Side-chain replacements in a minibinder against a Pseudomonas response regulator

The target was a response regulator from Pseudomonas, possibly a single domain of it.

Target sequence: MENTLVLIIEDEPSLREFLVTLVEDIGGCAVAVDTVDAGLSLLPGQPWNLLVTDVNTPGRGDGWDVAWAAYKQDATLPVLVTSGGNGDLNGTLPPTALFVSKPWSLEQMTALLESRLCRTDAERQHAFQAPEA

Starting binder sequence: MSAIELLEEFKKAMKELKEEAKKVFRERRRSRRRRSRRRRRRLRRRIRLLILEIPALKTQVGKMLLKEGMSEEEAEYRLNKVEEDVKNFIASN

Predicted starting complex, target first:
């Protein structure tokens, strides 16, 4: 079983717990931190499959900083950047990043996570919907 | 987005969550007949996610209401009133 590894940067405890649980539900593994600064520290240490970051967290860095750092480190790493404010869209995102406006629902976020992770293996999908019948 | 619009969006989201919960509870009852541990585990995780979604949405909308000028006390009261029906429904299943 291959583990998908997701870095989550979210300062709201309830939203952070929801995101971790959702990643686990779709079969991935999550590492969650509450600041962009902490996320920047973790970014080079693991083979991440997805970065999910809030734009604004306590501290100096922002979600734009970590999205660009992720792109420079790995131009194939998908990024979801989330924000509750309209003024947060004041710069360019790297090509690997998608912006997601709050509030987002379980259904919305599940679809985004699944599409960005491209988790589908032909063998795993066959076992799931499989000809064992 | 105005406070009125935010509260209506939250109300709509809670209504949709309740409908999804109904579907999941029906599927859970049916899955006992199929003897599938994997399907039952998936359904338990799905139920947990629906329960966690309530505070997750409430937190997101709550912060936006505060930005629109609503007091913390009023925002909490109004959001709790909207979520009560869904929470009661889930607790009864």
């Amino acid at each position: 079983m291959e583990n998908t590894l997701v870095l989550i940067i979210e300062d709201e405890p309830s939203l952070r717990e929801f995101l971790v649980t959702l990643v686990e539900d779709i079969g991935g593994c999550a590492v969650a931190v509450d600041t962009v600064d902490a996320g920047l520290s973790l970014l080079p240490g693991q083979p991440w499959n997805l970065l999910v970051t809030d734009v604004n967290t306590p501290g100096r860095g922002d979600g734009w900083d970590v999205a660009w750092a992720a792109y420079k480190q790995d131009a194939t790493l998908p990024v979801l950047v989330t924000s509750g404010g309209n003024g947060d869209l004041n710069g360019t995102l790297p090509p690997t990043a998608l912006f997601v406006s709050k509030p987002w629902s379980l259904e919305q976020m599940t679809a985004l996570l699944e599409s960005r992770l491209c988790r589908t293996d032909a063998e795993r999908q066959h076992a799931f919907q499989a000809p064992e019948a | 987005m105005s406070a009125i619009e935010l509260l209506e969006e939250f109300k709509k989201a809670m209504k949709e969550l309740k409908e999804e919960a109904k579907k999941v509870f029906r599927e859970r009852r049916r899955s006992r007949r199929r003897r599938s541990r994997r399907r039952r585990r998936r359904l338990r995780r799905r139920i947990r996610l629906l329960i966690l979604e309530i505070p997750a949405l409430k937190t997101q909308v709550g912060k936006m209401l505060l930005k629109e000028g609503m007091s913390e006390e009023e925002a909490e009261y109004r959001l709790n009133k909207v979520e009560e029906d869904v929470k009661n429904f889930i607790a009864s299943n």

All structures were computed rather than measured, as was every judgment of whether a change strengthened, weakened or preserved binding.

The first mutant, E53M+V61E, was predicted to be, in short, much worse than the starting design. In the binder's second helix, E53 had rested against target F18 and L106 and hydrogen-bonded to the L106 backbone, while V61 had lain against target P103. The mutant could not be placed reliably on the target. Methionine cannot make that hydrogen bond, and glutamate brought a charge to a nonpolar contact, so either replacement may have been responsible.

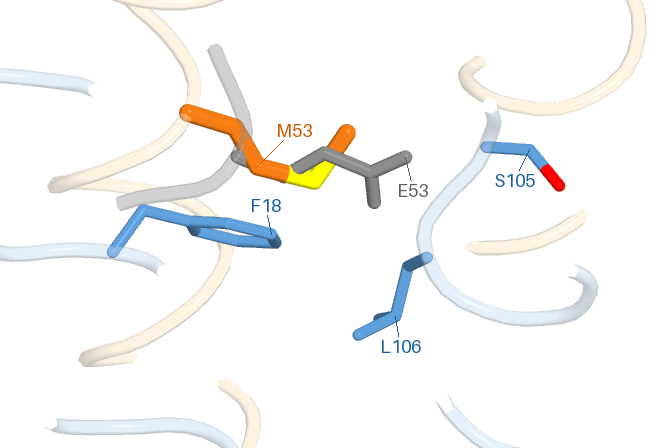
E53M near target F18, S105 and L106, with the old side chain in gray, the new one in orange and target residues in blue. Only one of the repeated predictions is pictured each time, with dashes for its possible hydrogen bonds; the description keeps to bonds found in a majority of the models.

The binder with R42F+E53K was a far weaker predicted hit than the starting design, which remained the running best. Binder R42 had made no lasting contact with the target, and no dependable complex emerged for the mutant. Lysine reversed the charge at position 53 and could not accept a hydrogen bond from the target backbone, a plausible cost, although a contribution from R42F could not be excluded.

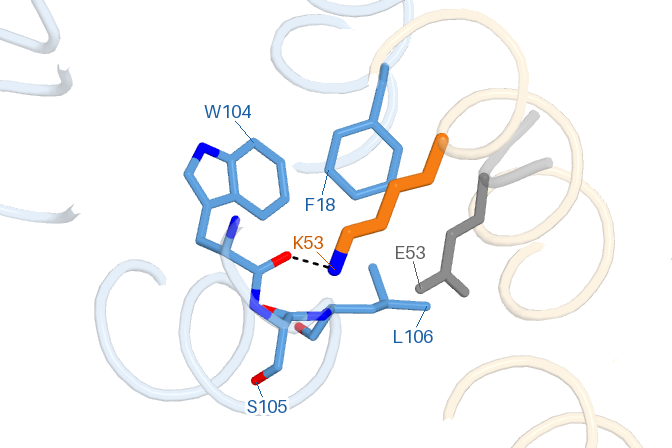
E53K with target F18, W104, S105 and L106.

For A3E+E16K+R48K, the model indicated improved binding, and this mutant became the running best. In the binder's first helix, position 3 stayed clear of the target, but K16 formed a salt bridge with target E107 where E16 had made no stable contact. K48 settled against target T21, whereas R48 had only grazed E17 and T21. Binder A56 also gained contact with target L15, and binder K63 lost its packing against target E12. Turning a negative charge positive near an acidic residue was an attractive explanation, but no replacement was tested alone.

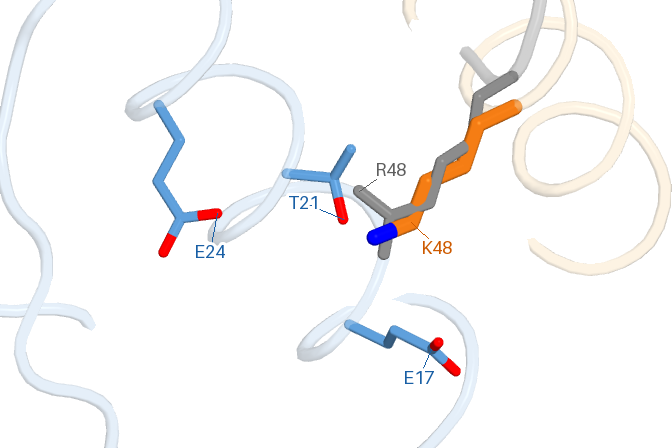
R48K with target E17, T21 and E24.

The predicted effect of L52F can be summed up as much worse. Binder L52 had sat against E17 and T21 on a target helix, and phenylalanine kept these contacts while also reaching F18. The added contact did not account for the decline. One possibility was that a rigid ring fitted less comfortably than leucine between the two helices.

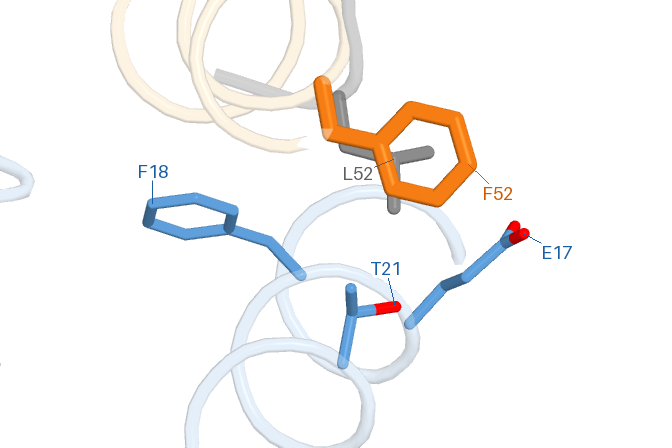
L52F with target E17, F18 and T21.

The binder carrying R46L+L52F+Q60N was predicted to be a far weaker hit than the running best. Binder R46 had only brushed target L106, but Q60 had lain among target L15, K102, P103 and W104 and hydrogen-bonded to the W104 backbone. The model found no convincing arrangement for the mutant. Asparagine, one carbon shorter than glutamine, may have fallen short of these partners, though L52F had already been very unfavorable alone.

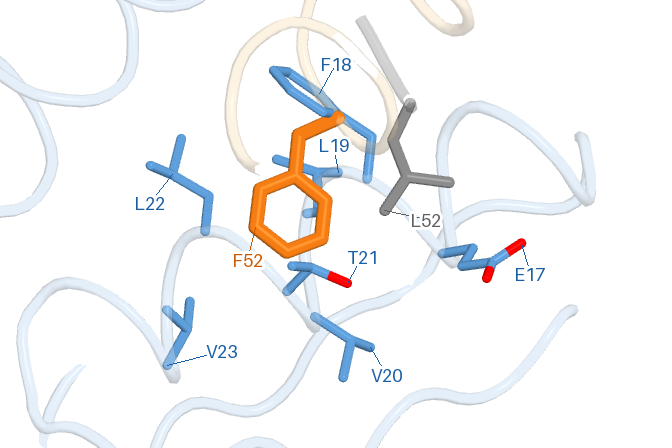
L52F, with the mutant laid onto the earlier design's pose, beside the target stretch from E17 to V23.

Model output for Q60M showed improved binding, and the replacement was carried forward. Methionine retained the contacts with target L15, K102, P103 and W104 but gave up the backbone hydrogen bond, and neighboring binder T59 gained contact with target L15. The hydrogen bond was therefore dispensable in the model. This largely nonpolar site appeared to prefer a side chain with the reach and flexibility of glutamine but without an amide, which is costly to remove from water.

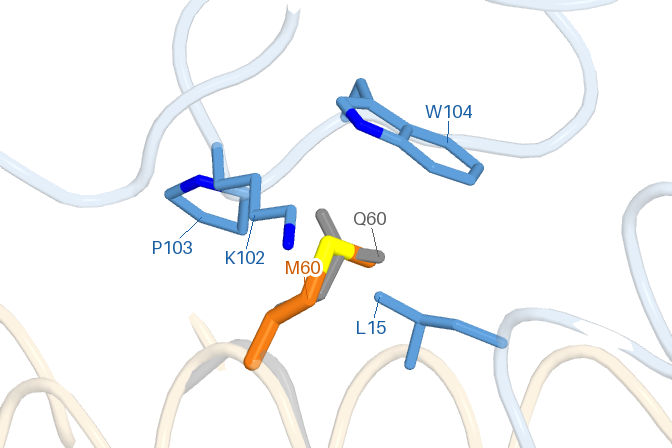
Q60M with target L15, K102, P103 and W104.

M1F+L50K+M60L was, in brief, much worse in the prediction. Binder positions 1 and 50 lost their marginal contacts with target N86 and L106, respectively. L60 still met target L15, K102 and P103 but no longer reached W104. Elsewhere, binder E53 lost its hydrogen bond and binder V61 came away from P103, while the backbone of binder P55 gained a hydrogen bond to target S14. The shorter, branched leucine may have shifted the helix, but the other replacements could have contributed.

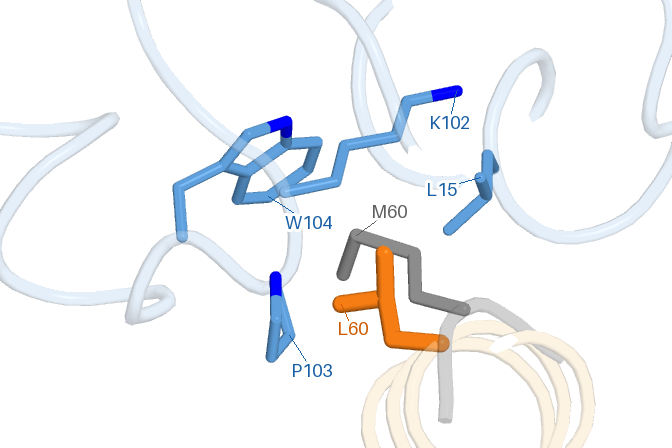
M60L with target L15, K102, P103 and W104.

The binder with S31A was a predicted hit comparable to the running best and was not retained. Position 31, in the first helix, had no persistent target contact as either serine or alanine. Alanine generally favors helices, but that brought no evident benefit here.

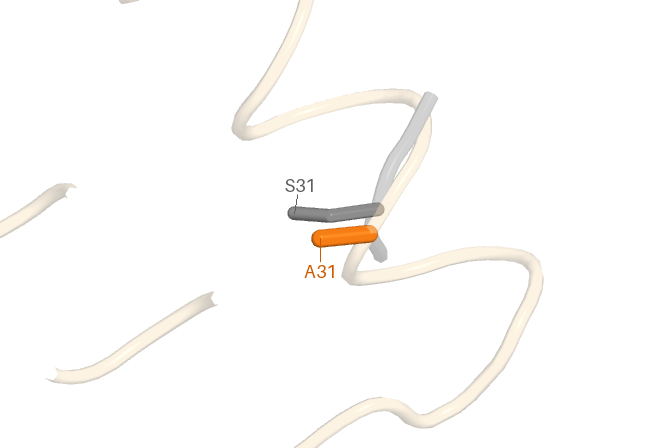
S31A, with no target residue close enough to be drawn.

For L66V+A91E, the model returned essentially unaltered binding, and neither replacement was kept. Binder positions 66 and 91, in the second and third helices, were out of contact with the target before and after. A smaller side chain and an added charge were apparently tolerated away from the interface.

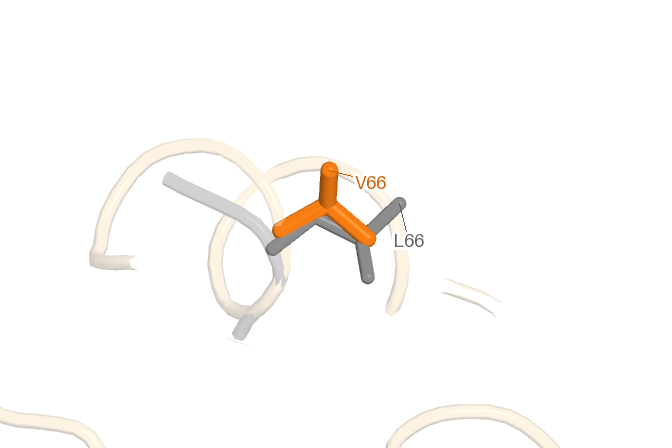
L66V, with no target residue near enough to be shown.

In a word, the prediction for L50N+K67R was worse. Binder position 50 skimmed target L106 as either leucine or asparagine. R67 kept the faint contacts of K67 with target G84 and G85 and added one with N86. These small differences did not explain the result, although asparagine is less hydrophobic than leucine and a poorer helix former.

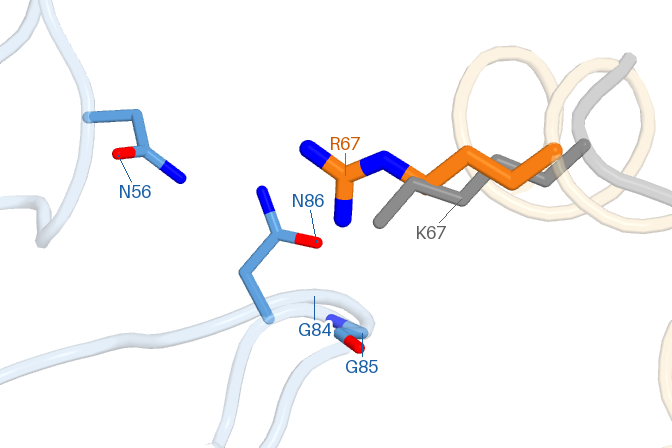
K67R with target N56, G84, G85 and N86.

The binder bearing M1I+L52F was a much weaker predicted hit than the running best. Binder position 1 lost only its slight contact with target N86. By this stage L52 already touched target F18 as well as E17 and T21, and F52 met the same residues. The outcome matched that of L52F alone, again suggesting a poor fit for the ring that the contacts themselves did not reveal.

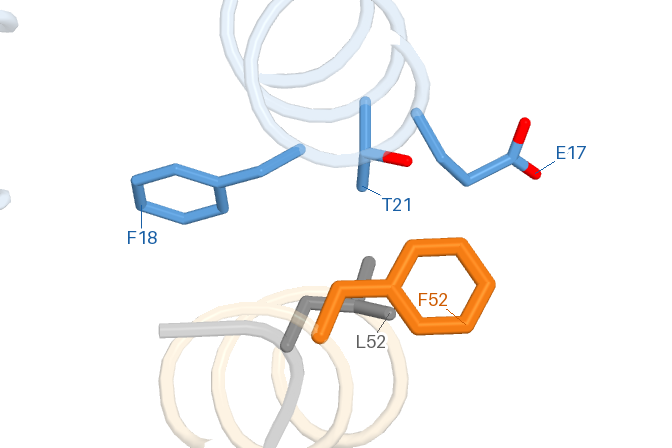
L52F with target E17, F18 and T21.

The model reported impaired binding for L52H. Histidine stayed against target E17 and F18 but lost T21, and binder E53 lost its hydrogen bond to the target L106 backbone. The decline was smaller than with phenylalanine, but both results suggested that this position suited an aliphatic side chain better than a flat ring.

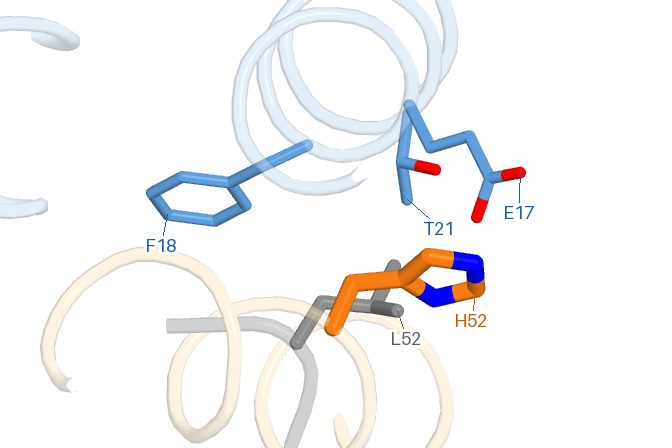
L52H with target E17, F18 and T21.

The predicted effect of K67R alone was, in a word, neutral, and lysine was kept. Both positively charged side chains made only glancing contact with the target loop at G84 and G85. This pointed to L50N as the likelier cause of the decline in L50N+K67R, despite the peripheral location of binder position 50.

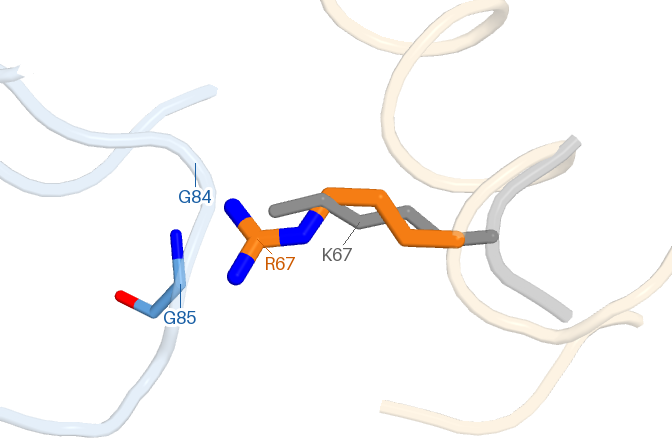
K67R with target G84 and G85.

The binder with L49Y+M60F was predicted to be a far weaker hit than the running best. Binder L49 had nestled among target F18, T21, L22, D25 and L106, while M60 had occupied the site beside target P103 and W104. No credible bound structure was obtained. Both replacements put bulky rings into closely surrounded positions, so crowding was plausible at either.

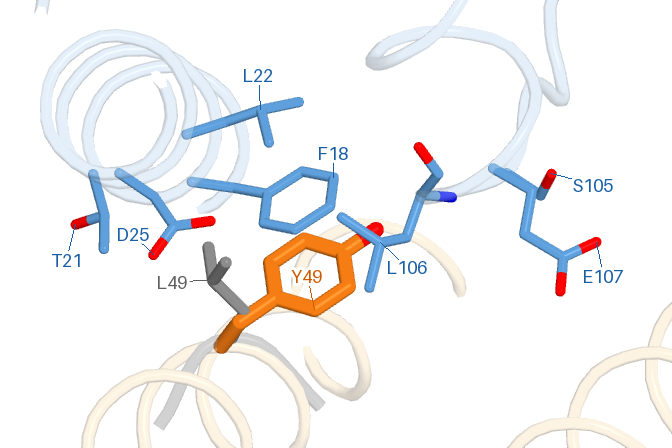
L49Y, with the mutant laid onto the earlier design's pose, near target F18, T21, L22, D25 and L106.

Model output for M60S indicated severely impaired binding, and the position of the binder on the target became uncertain. Serine is small and polar, and probably could not span the space that methionine had filled among target L15, K102, P103 and W104. As a single replacement, it showed how heavily the modelled interface depended on position 60.

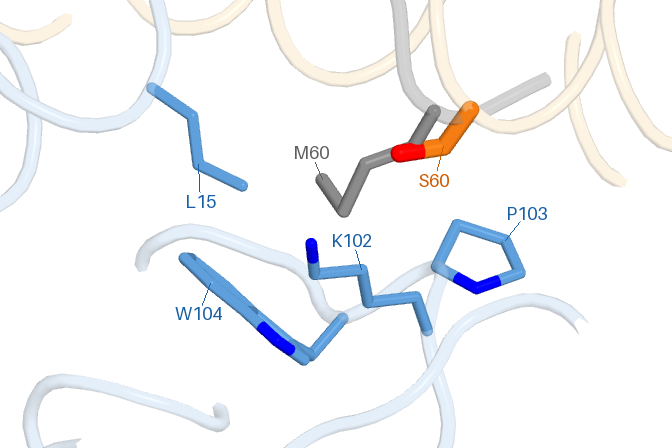
M60S with target L15, K102, P103 and W104.

The prediction for E53W+M64Q was, in a word, better, and this mutant became the running best. Binder W53 gave up the hydrogen bond of E53 but kept target F18 and L106 and extended to W104 and S105. Q64 held target P103 but lost the contact M64 had made with K102. In addition, binder P55 came against target S14, and binder K67 hydrogen-bonded to the target G84 backbone. A broad indole ring may have covered this hydrophobic patch in a way that methionine or lysine could not, but none of the replacements at position 53 was tested alone.

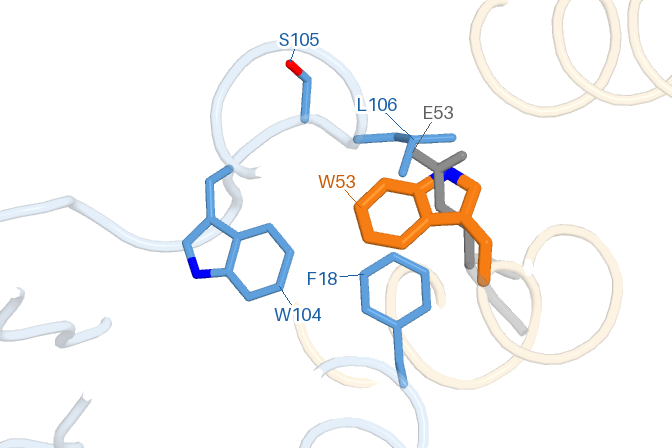
E53W with target F18, W104, S105 and L106.

The binder with R46L was a predicted hit on a par with the running best and was not adopted. Binder R46 had by then formed a salt bridge with target D25, whereas leucine made no sustained target contact. The bridge apparently added little, as is common for ion pairs at the edge of an interface.

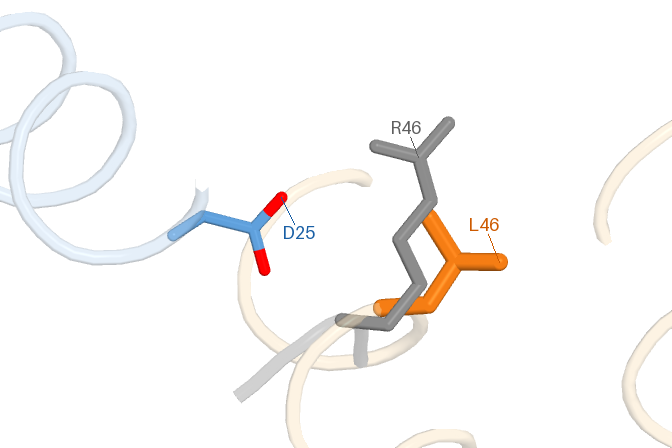
R46L with target D25.

The overall best design carried A3E+E16K+R48K+E53W+Q60M+M64Q. It was predicted to bind far better than the starting design, and its interface was modelled with confidence.

Final binder sequence: MSEIELLEEFKKAMKKLKEEAKKVFRERRRSRRRRSRRRRRRLRRRIKLLILWIPALKTMVGKQLLKEGMSEEEAEYRLNKVEEDVKNFIASN

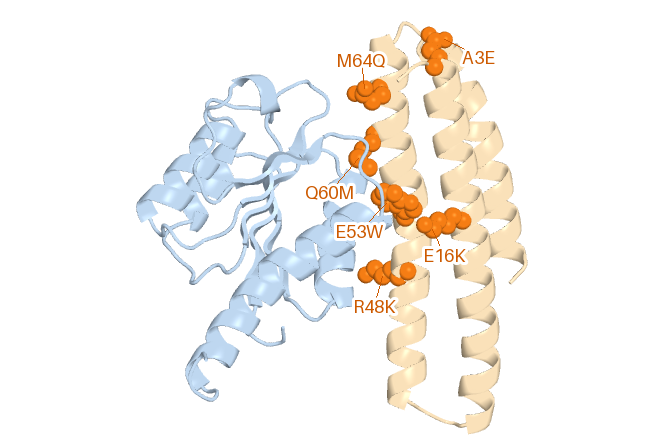
The whole final complex, with the target in pale blue, the binder in pale orange and side chains that differ from the start as orange spheres.

Taken together, the predictions favored a binder helix presenting a mostly nonpolar face to the target helix around F18 and the loop from K102 to S105. Binder L49, L52, W53, A56 and M60 formed the center of that face, flanked by P55, T59 and V61. Position 60 favored a long, flexible, nonpolar side chain reaching target L15 and W104. Methionine surpassed glutamine, serine was much worse, and asparagine, leucine and phenylalanine appeared only in mutants that fared poorly. Position 52 favored leucine over either ring tested. Position 53 accommodated tryptophan across target F18, W104, S105 and L106, although the gain was shared with M64Q.

Around this center, the favored design paired binder K16, R46 and K63 with the acidic target residues E107, D25 and E12, and made hydrogen bonds from binder T59 to target S14 and from binder K67 to the target G84 backbone. Not every polar contact mattered, since the R46 bridge could be removed with little predicted effect. The predictions argued against rings at position 52 and short side chains at position 60. More tentatively, because these changes came in combination, they also disfavored tyrosine at 49, polar residues at 50, methionine or lysine at 53 and a negative charge at 61.